Recognition of a BrnT family toxin by an antibody Fv

The target was a BrnT family toxin from Pseudomonadota, the toxic partner of a bacterial toxin–antitoxin pair. Its binding site combined a helical stretch with neighbouring strands, loops and both ends of the chain.

Target sequence: MIEFDPDKARLNRLKHGIDFTDVEPVFFDPRAFTTDRPWPTPRGTELRHITTGTDALGRVVTVVWTRRGTNLRLISARRPREDERKHYEEVG

Starting antibody: VH: EVQLVESGGGLVKPGGSLKLSCAASGFTDDFSWMSWVRQSPEKRLEWVATIGSDGDYTYYPDSVKGRFTISRDNAKNTLYLQMSSLRSDDTAIYYCTRNEFPRNPKDYWGQGTILTVSS VL: DIVVTQSPKFMSTSAGDRVSITCKARQDIKRVLNWYQQKPGQSPKLLIYRASNRYTGVPDRFTGSGSGTDFTLTISSVQSEDVADYFCQQEYGYTITFGAGTKLELK

Co-folded model of the target and the binder:
Amino acid sequence: MIEFDPDKARLNRLKHGIDFTDVEPVFFDPRAFTTDRPWPTPRGTELRHITTGTDALGRVVTVVWTRRGTNLRLISARRPREDERKHYEEVG
Amino acid sequence: EVQLVESGGGLVKPGGSLKLSCAASGFTDDFSWMSWVRQSPEKRLEWVATIGSDGDYTYYPDSVKGRFTISRDNAKNTLYLQMSSLRSDDTAIYYCTRNEFPRNPKDYWGQGTILTVSS
Amino acid sequence: DIVVTQSPKFMSTSAGDRVSITCKARQDIKRVLNWYQQKPGQSPKLLIYRASNRYTGVPDRFTGSGSGTDFTLTISSVQSEDVADYFCQQEYGYTITFGAGTKLELK
Repeated sequence: MIEFDPDKARLNRLKHGIDFTDVEPVFFDPRAFTTDRPWPTPRGTELRHITTGTDALGRVVTVVWTRRGTNLRLISARRPREDERKHYEEVG
Repeated sequence: EVQLVESGGGLVKPGGSLKLSCAASGFTDDFSWMSWVRQSPEKRLEWVATIGSDGDYTYYPDSVKGRFTISRDNAKNTLYLQMSSLRSDDTAIYYCTRNEFPRNPKDYWGQGTILTVSS
Repeated sequence: DIVVTQSPKFMSTSAGDRVSITCKARQDIKRVLNWYQQKPGQSPKLLIYRASNRYTGVPDRFTGSGSGTDFTLTISSVQSEDVADYFCQQEYGYTITFGAGTKLELK
């Protein structure tokens, strides 16, 4: 299941205009692509995933997330960068 | 082992209603999209409904929109298809399917349940 | 709905032959086309996803190719266990449509 911090979801909505409750379809978009990135934290390296796909509202979005047990923890959801959008639209 | 088992098929007259069930077992979580796909006596495959992991997203083709309702109960690990206003061309084998993240294609299928709509 | 047109409807061939089945979409669906095999009395089984990726356990003789509107499933050396119906399936944009199917038989 998807999990997230409600305060971070509110801040993400204010900053990026994207509601975390709209992003589940990104993970089941057959055109979605994911890039993995190690991320330094005070407790060591956390593997973060960056997935670009279409959300519930038909927008192309980029979601940063990490695995927490059987859950997907959302970190941010933003508009794609130009290279991410072009890759999504070109490679499909 | 993972398994999908459909049930609830039978013989129904045109205009009738029927509810199909699909029991899911052996899956580790509820983060999946599930669908119903039917196969006619002529072997034509047709998608009829999809539902998101907690029921918030549903999708239907025009052929069944307004007549069929997909739902799921994650506490019971069960997918449902409520069908109404049935027609003879709804006669088919109805398959339950499942997409898991990160696997995106429909790689789990049940064995199907048969609906016959006939006078 | 995105119509996909599959051909041929019927194919009779000899063991060891190379065969190809085509699927044409009415619009650009990128690579979002899958191929399924269905043997008599069984549910469909996934062979190829995203145009060219073999699913787990699928023999190397099955090859998918194409992008955009034109897609091909090739069986490089047909075996007796390949007697089945074959279906293409698109899932571009959360809608799903299937080709009409191809029945493969051995002579």

The target's helical stretch presented Thr21, Glu24, Pro25, Phe27 and Phe28, then ran into a loop bearing Asp29, Pro30 and Arg31. Strands added Met1, Ile2, Thr54, Trp65 and Leu72, among others. Numbering is sequential along each chain and follows no antibody scheme. All structures were predicted and all binding outcomes inferred from them, with nothing measured. Each mutant was compared with the parent sequence, meaning the best design up to that point.

Heavy-chain Phe31→Leu altered a CDR-H1 residue that lay against target Met1, Ile2, Glu24, Phe27, Phe28 and Leu72. The mutation was expected to lower affinity and was set aside. Leucine lost Met1 and Phe27, although heavy-chain Asp30 picked up Met1. The smaller side chain probably filled this largely hydrophobic patch less completely.

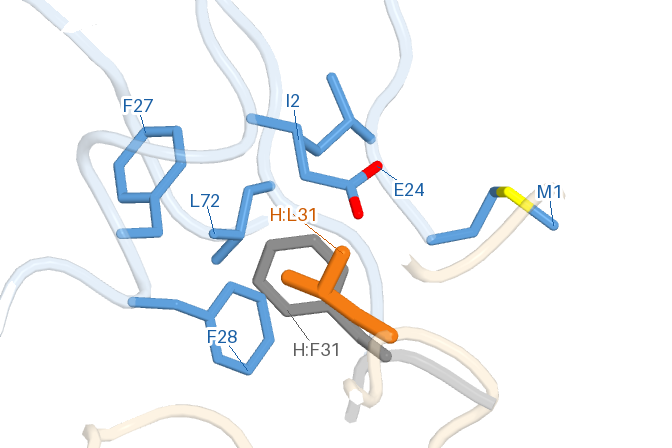
Heavy-chain Phe31→Leu, with the old side chain in gray, the new one in orange, and target Met1, Ile2, Glu24, Phe27, Phe28 and Leu72 in blue. Dashes in these pictures mark polar contacts in a single prediction; a bond that most other predictions lack is treated as absent in the text.

Heavy-chain Phe31→Asn replaced the same well-surrounded ring with a small amide. Predicted affinity stood below that of the parent sequence. The binding pose shifted, and asparagine rested against target Met1, hydrogen bonding to its backbone and that of Thr70. These bonds apparently did not repay the lost nonpolar contact.

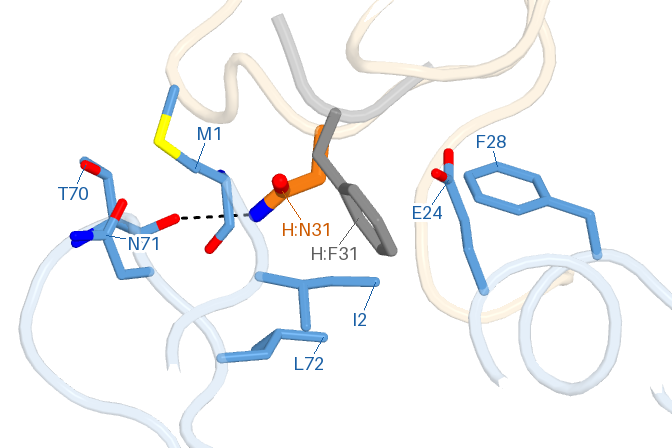
Heavy-chain Phe31→Asn, with target Met1, Ile2, Phe28, Thr70 and Leu72.

Light-chain Tyr94→Phe, in CDR-L3, removed the hydroxyl from a residue that touched target Pro25 and Asp29 and hydrogen bonded to the backbones of Pro25 and Thr54. Computed affinity was higher, and this mutant became the parent sequence. Phenylalanine gave up the bonds but fitted against Pro25, Asp29 and Thr54. A hydroxyl must shed water to enter an interface, and here its bonds may not have covered that cost.

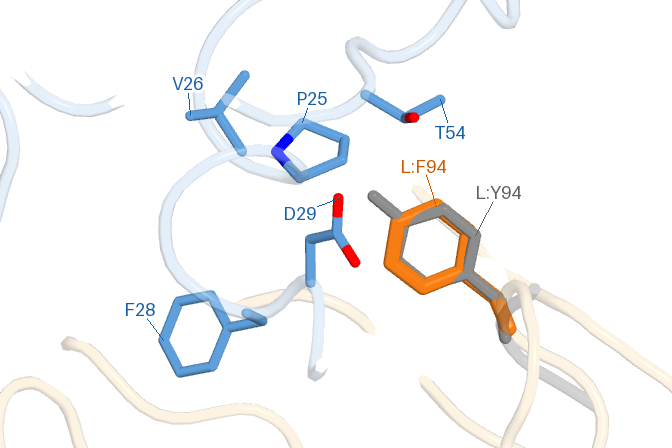
Light-chain Tyr94→Phe, with target Pro25, Val26, Phe28, Asp29 and Thr54.

Heavy-chain Arg103→Glu reversed the charge of a CDR-H3 residue that had no persistent contact with the target. With this mutation included, the antibody was predicted to fall far short of the parent sequence. Glutamate found no regular partner either, so direct contacts did not explain the loss.

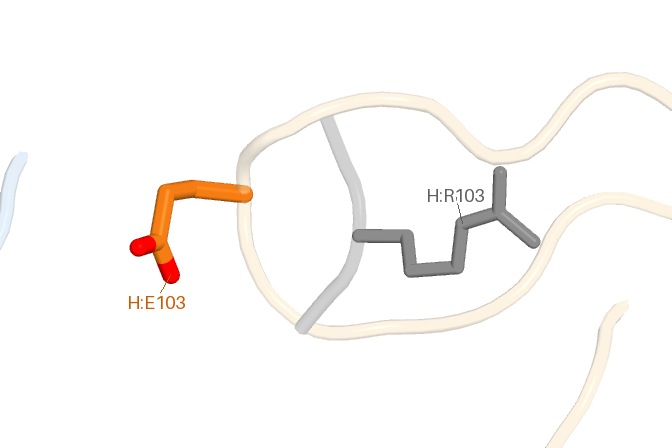
Heavy-chain Arg103→Glu, with the parent antibody superimposed on the mutant's pose and no target residue near enough to draw.

Heavy-chain Phe101→Lys replaced a CDR-H3 ring nestled among target Phe27, Phe28, Trp65 and Leu72. With lysine in place, the modelled antibody appeared to bind much more weakly. Lysine kept only Phe28, heavy-chain Pro102 took over the other partners, and heavy-chain Ser53 lost touch with target Met1. A flexible, charged side chain was probably a poor match for this aromatic cluster.

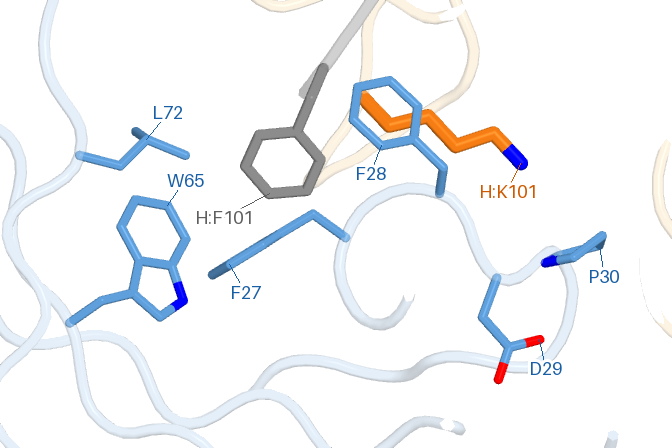
Heavy-chain Phe101→Lys, with target Phe27, Phe28, Trp65 and Leu72.

Heavy-chain Phe31→Asn was tried again, now alongside light-chain Phe94, removing the ring from the patch around target Ile2, Phe27 and Phe28. The predicted interaction lost much of its strength against the parent sequence. Asparagine touched target Leu72 and again bonded to the Met1 and Thr70 backbones. Heavy-chain Pro102 reached target Trp65, and light-chain Arg50 bonded to the backbones of target Pro30 and Ala32, but these additions seemed no substitute for the ring.

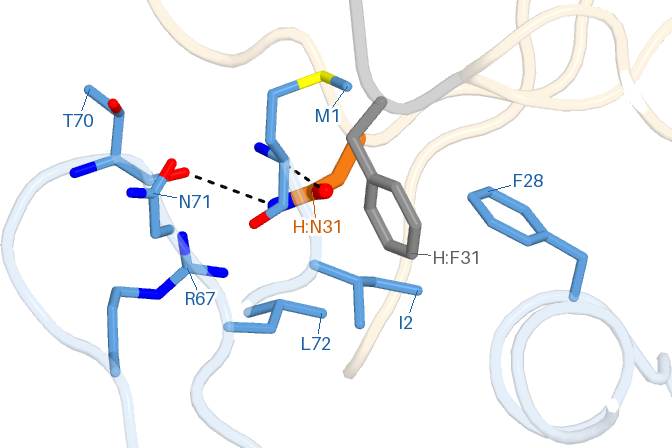
Heavy-chain Phe31→Asn, with target Met1, Ile2, Phe28, Arg67, Thr70 and Leu72.

Heavy-chain Asp54→Ser, in CDR-H2, removed a negative charge close to the likewise negative target Glu24. The mutation was expected to leave affinity about the same and was not kept. Serine only grazed target Met1 and Glu24, while light-chain Tyr92 lost a hydrogen bond to target Arg31. Any relief of repulsion may have been small or offset.

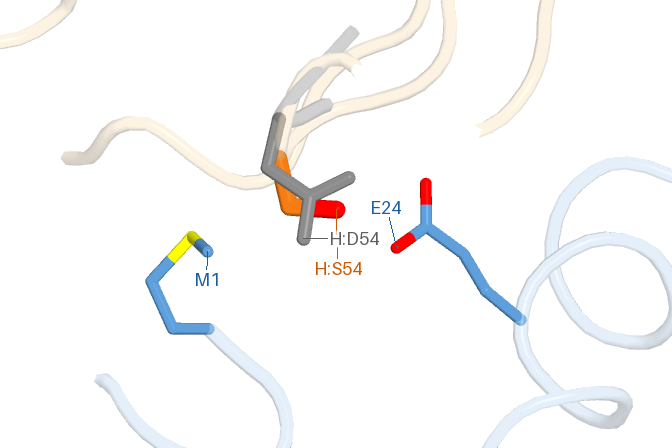
Heavy-chain Asp54→Ser, with target Met1 and Glu24.

Heavy-chain Asn99→Glu lengthened and charged a CDR-H3 residue that merely brushed target Phe28. Predicted affinity stood far below that of the parent sequence. Glutamate made the same marginal contact, so the cause may have lain within the antibody, perhaps in the support of the loop.

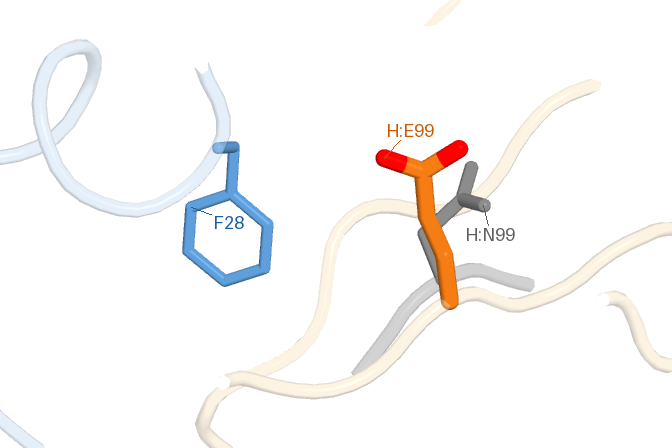
Heavy-chain Asn99→Glu, with target Phe28.

Light-chain Glu91→Trp put a bulky ring at a CDR-L3 position resting on target Pro30. The mutant's computed affinity was lower than the parent's. Tryptophan still met Pro30, and light-chain Arg31 gained a hydrogen bond to the backbone of target Val91. These contacts offered no clear reason for the decline.

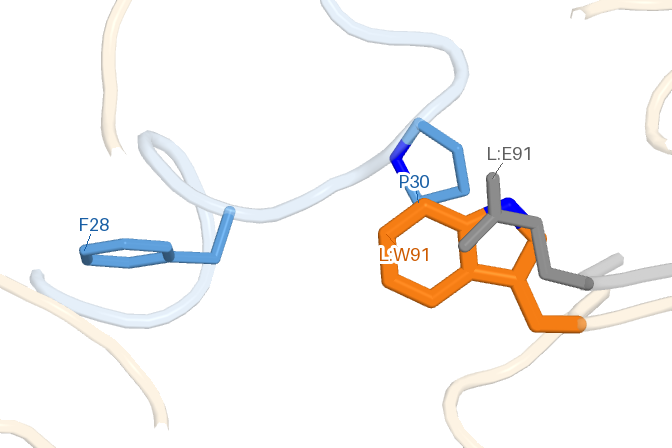
Light-chain Glu91→Trp, with target Phe28 and Pro30.

Heavy-chain Trp33→Tyr changed a CDR-H1 residue that hydrogen bonded to target Glu24 and leaned on Pro25 and Phe28. Carrying this mutation, the antibody was predicted to underperform the parent sequence by a wide margin. Tyrosine touched Glu24 and Phe28 but lost both the bond and Pro25, and heavy-chain Ser53 parted from target Met1. The indole probably supplied a broad surface and a well-placed donor together, which tyrosine could not reproduce.

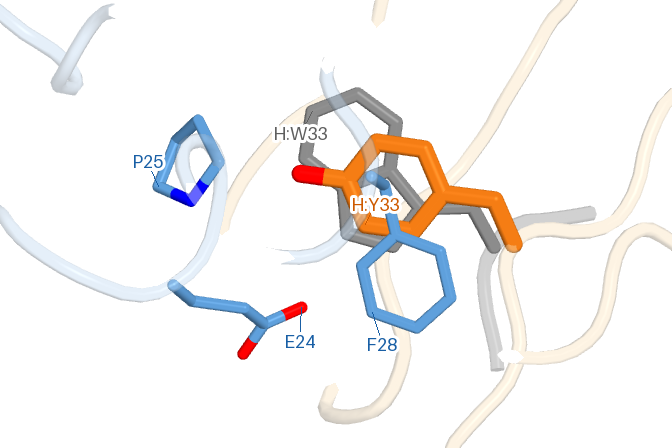
Heavy-chain Trp33→Tyr, with target Glu24, Pro25 and Phe28.

Heavy-chain Tyr57→Phe took the hydroxyl from a CDR-H2 residue that bonded to the backbone of target Thr21 and covered Glu24, Pro25 and Ala56. With phenylalanine in place, the modelled antibody appeared to outbind the parent sequence, and the mutation was carried forward. The ring kept its packing without the bond, and light-chain Arg31 gained a bond to the backbone of target Val91. The plain ring may have been cheaper to bury, although the distant new bond could also have contributed.

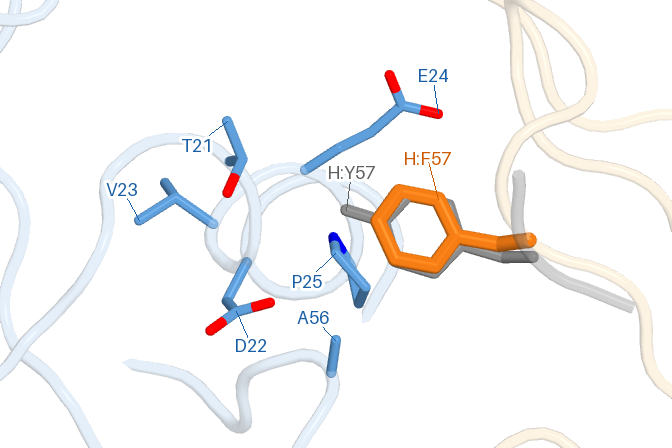
Heavy-chain Tyr57→Phe, with target Thr21, Glu24, Pro25 and Ala56.

Heavy-chain Phe101→Lys was repeated in the new parent sequence, where the ring still met target Phe27, Phe28, Trp65 and Leu72. The predicted interaction weakened greatly. The mutant could not be placed reliably on the target, so its contacts were unknown, but the result again suggested that the cluster needed a nonpolar partner.

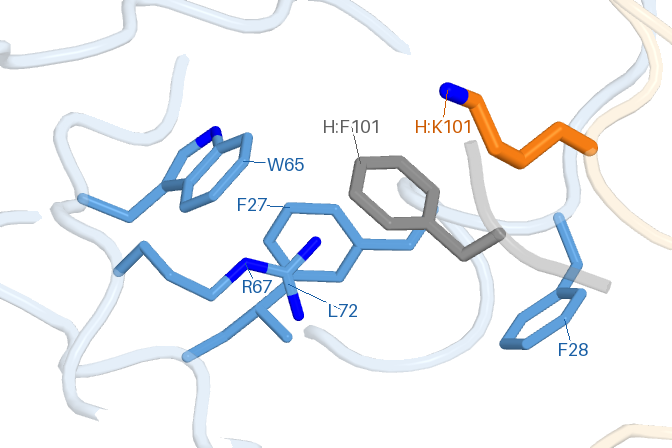
Heavy-chain Phe101→Lys superimposed on the parent's pose, with target Phe27, Phe28, Trp65, Arg67 and Leu72.

Heavy-chain Arg103→Glu was also repeated, with the arginine now lightly touching target Phe28 and Pro30. The mutation was expected to lower affinity sharply, and no dependable pose emerged. Since the penalty arose with or without those faint contacts, it might have reflected loop shape or longer-range repulsion from target acids such as Glu24 and Asp29.

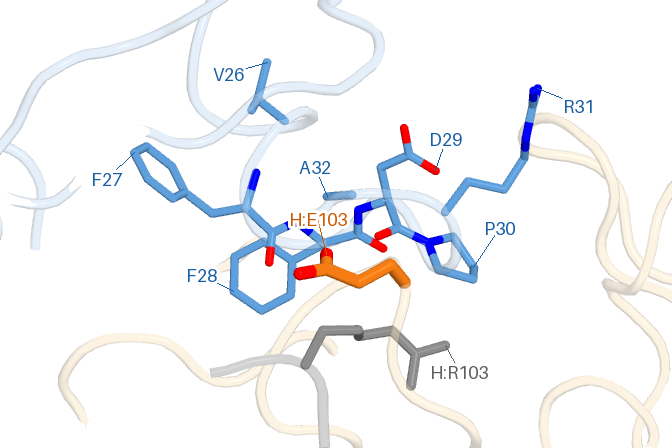
Heavy-chain Arg103→Glu superimposed on the parent's pose, with target Val26 through Ala32.

Heavy-chain Asn99→Leu exchanged the amide at the edge of target Phe28 for a nonpolar group of similar size. Computed affinity stood far below that of the parent sequence, and the binding geometry was uncertain. With both glutamate and leucine disfavored, asparagine seemed to have a structural role that its target contacts did not reveal.

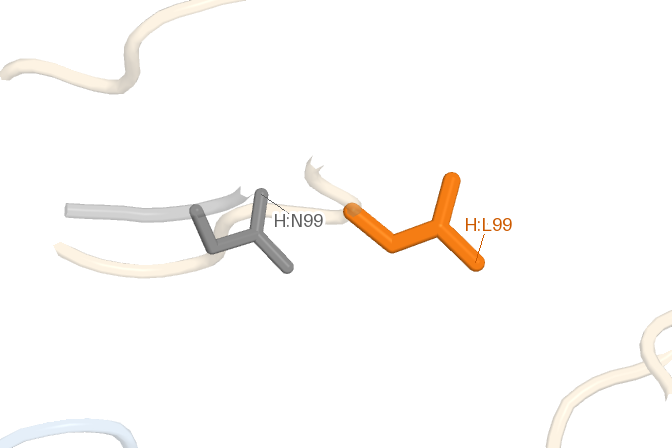
Heavy-chain Asn99→Leu superimposed on the parent's pose, with no target residue near enough to draw.

Heavy-chain Asp56→Val changed a CDR-H2 residue with no lasting target contact. Predicted affinity was similar, and the parent sequence was retained. Valine also made no consistent contact, which probably explained the tolerance. Heavy-chain Phe57 lost target Glu24 and light-chain Arg31 lost its bond to target Val91, without evident cost.

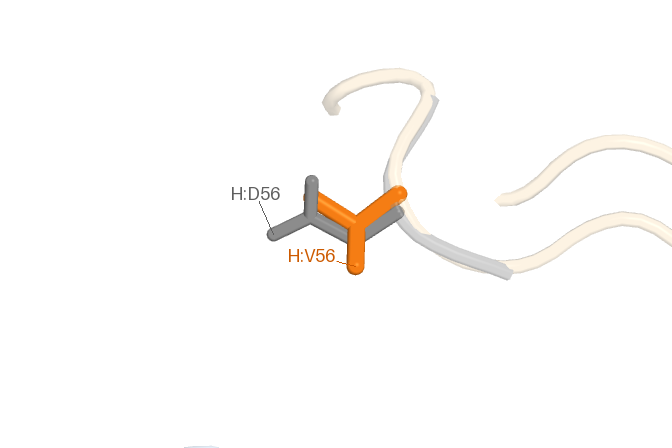
Heavy-chain Asp56→Val, with no target residue near enough to draw.

Heavy-chain Trp33→Leu removed the indole that bonded to target Glu24 and covered Pro25 and Phe28. With leucine included, the antibody was predicted to trail far behind the parent sequence, and no trustworthy complex was obtained. Leucine is smaller and has no side-chain donor, so this result, like that for tyrosine, pointed to a specific need for tryptophan.

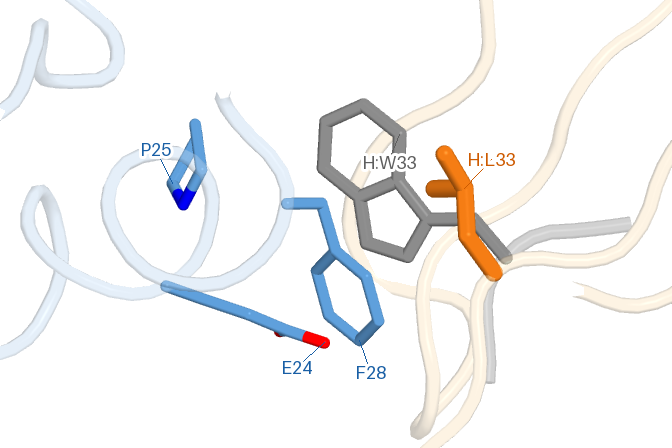
Heavy-chain Trp33→Leu superimposed on the parent's pose, with target Glu24, Pro25 and Phe28.

The best design was light-chain Tyr94→Phe/heavy-chain Tyr57→Phe. It was predicted to bind better than the starting antibody, and its interface was modelled with confidence.

Final antibody: VH: EVQLVESGGGLVKPGGSLKLSCAASGFTDDFSWMSWVRQSPEKRLEWVATIGSDGDFTYYPDSVKGRFTISRDNAKNTLYLQMSSLRSDDTAIYYCTRNEFPRNPKDYWGQGTILTVSS VL: DIVVTQSPKFMSTSAGDRVSITCKARQDIKRVLNWYQQKPGQSPKLLIYRASNRYTGVPDRFTGSGSGTDFTLTISSVQSEDVADYFCQQEYGFTITFGAGTKLELK

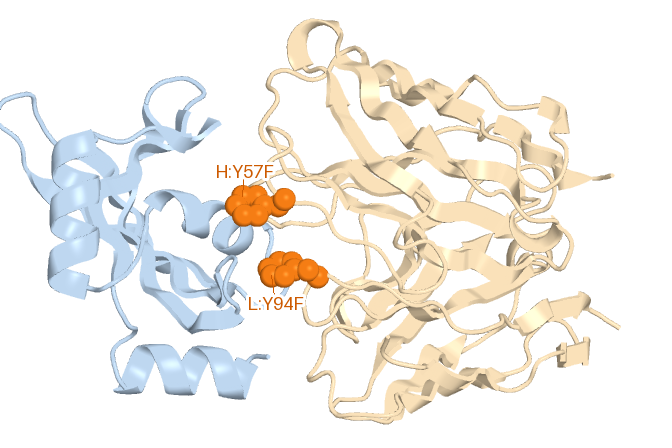
The whole final complex, with the target in pale blue, the antibody in pale orange and the side chains that differ from the start as orange spheres.

The predictions favored an antibody that surrounded target Pro25, Phe27 and Phe28 with aromatic side chains. Heavy-chain Phe31 and Phe101 covered the hydrophobic surface extending to target Ile2, Trp65 and Leu72, while heavy-chain Trp33 combined packing with a hydrogen bond to target Glu24, which heavy-chain Ser53 also engaged. Beside target Pro25, phenylalanine was preferred to tyrosine at both heavy-chain 57 and light-chain 94, even at the price of hydrogen bonds to the target backbone.

The predictions also favored keeping heavy-chain Asn99 and Arg103 despite their sparse contacts, whereas heavy-chain 54 accepted serine and 56 accepted valine without gain. They argued against a smaller or polar residue at heavy-chain 31, tyrosine or leucine at 33, lysine at 101 and charge reversal at 103, and against the bulk of tryptophan at light-chain 91.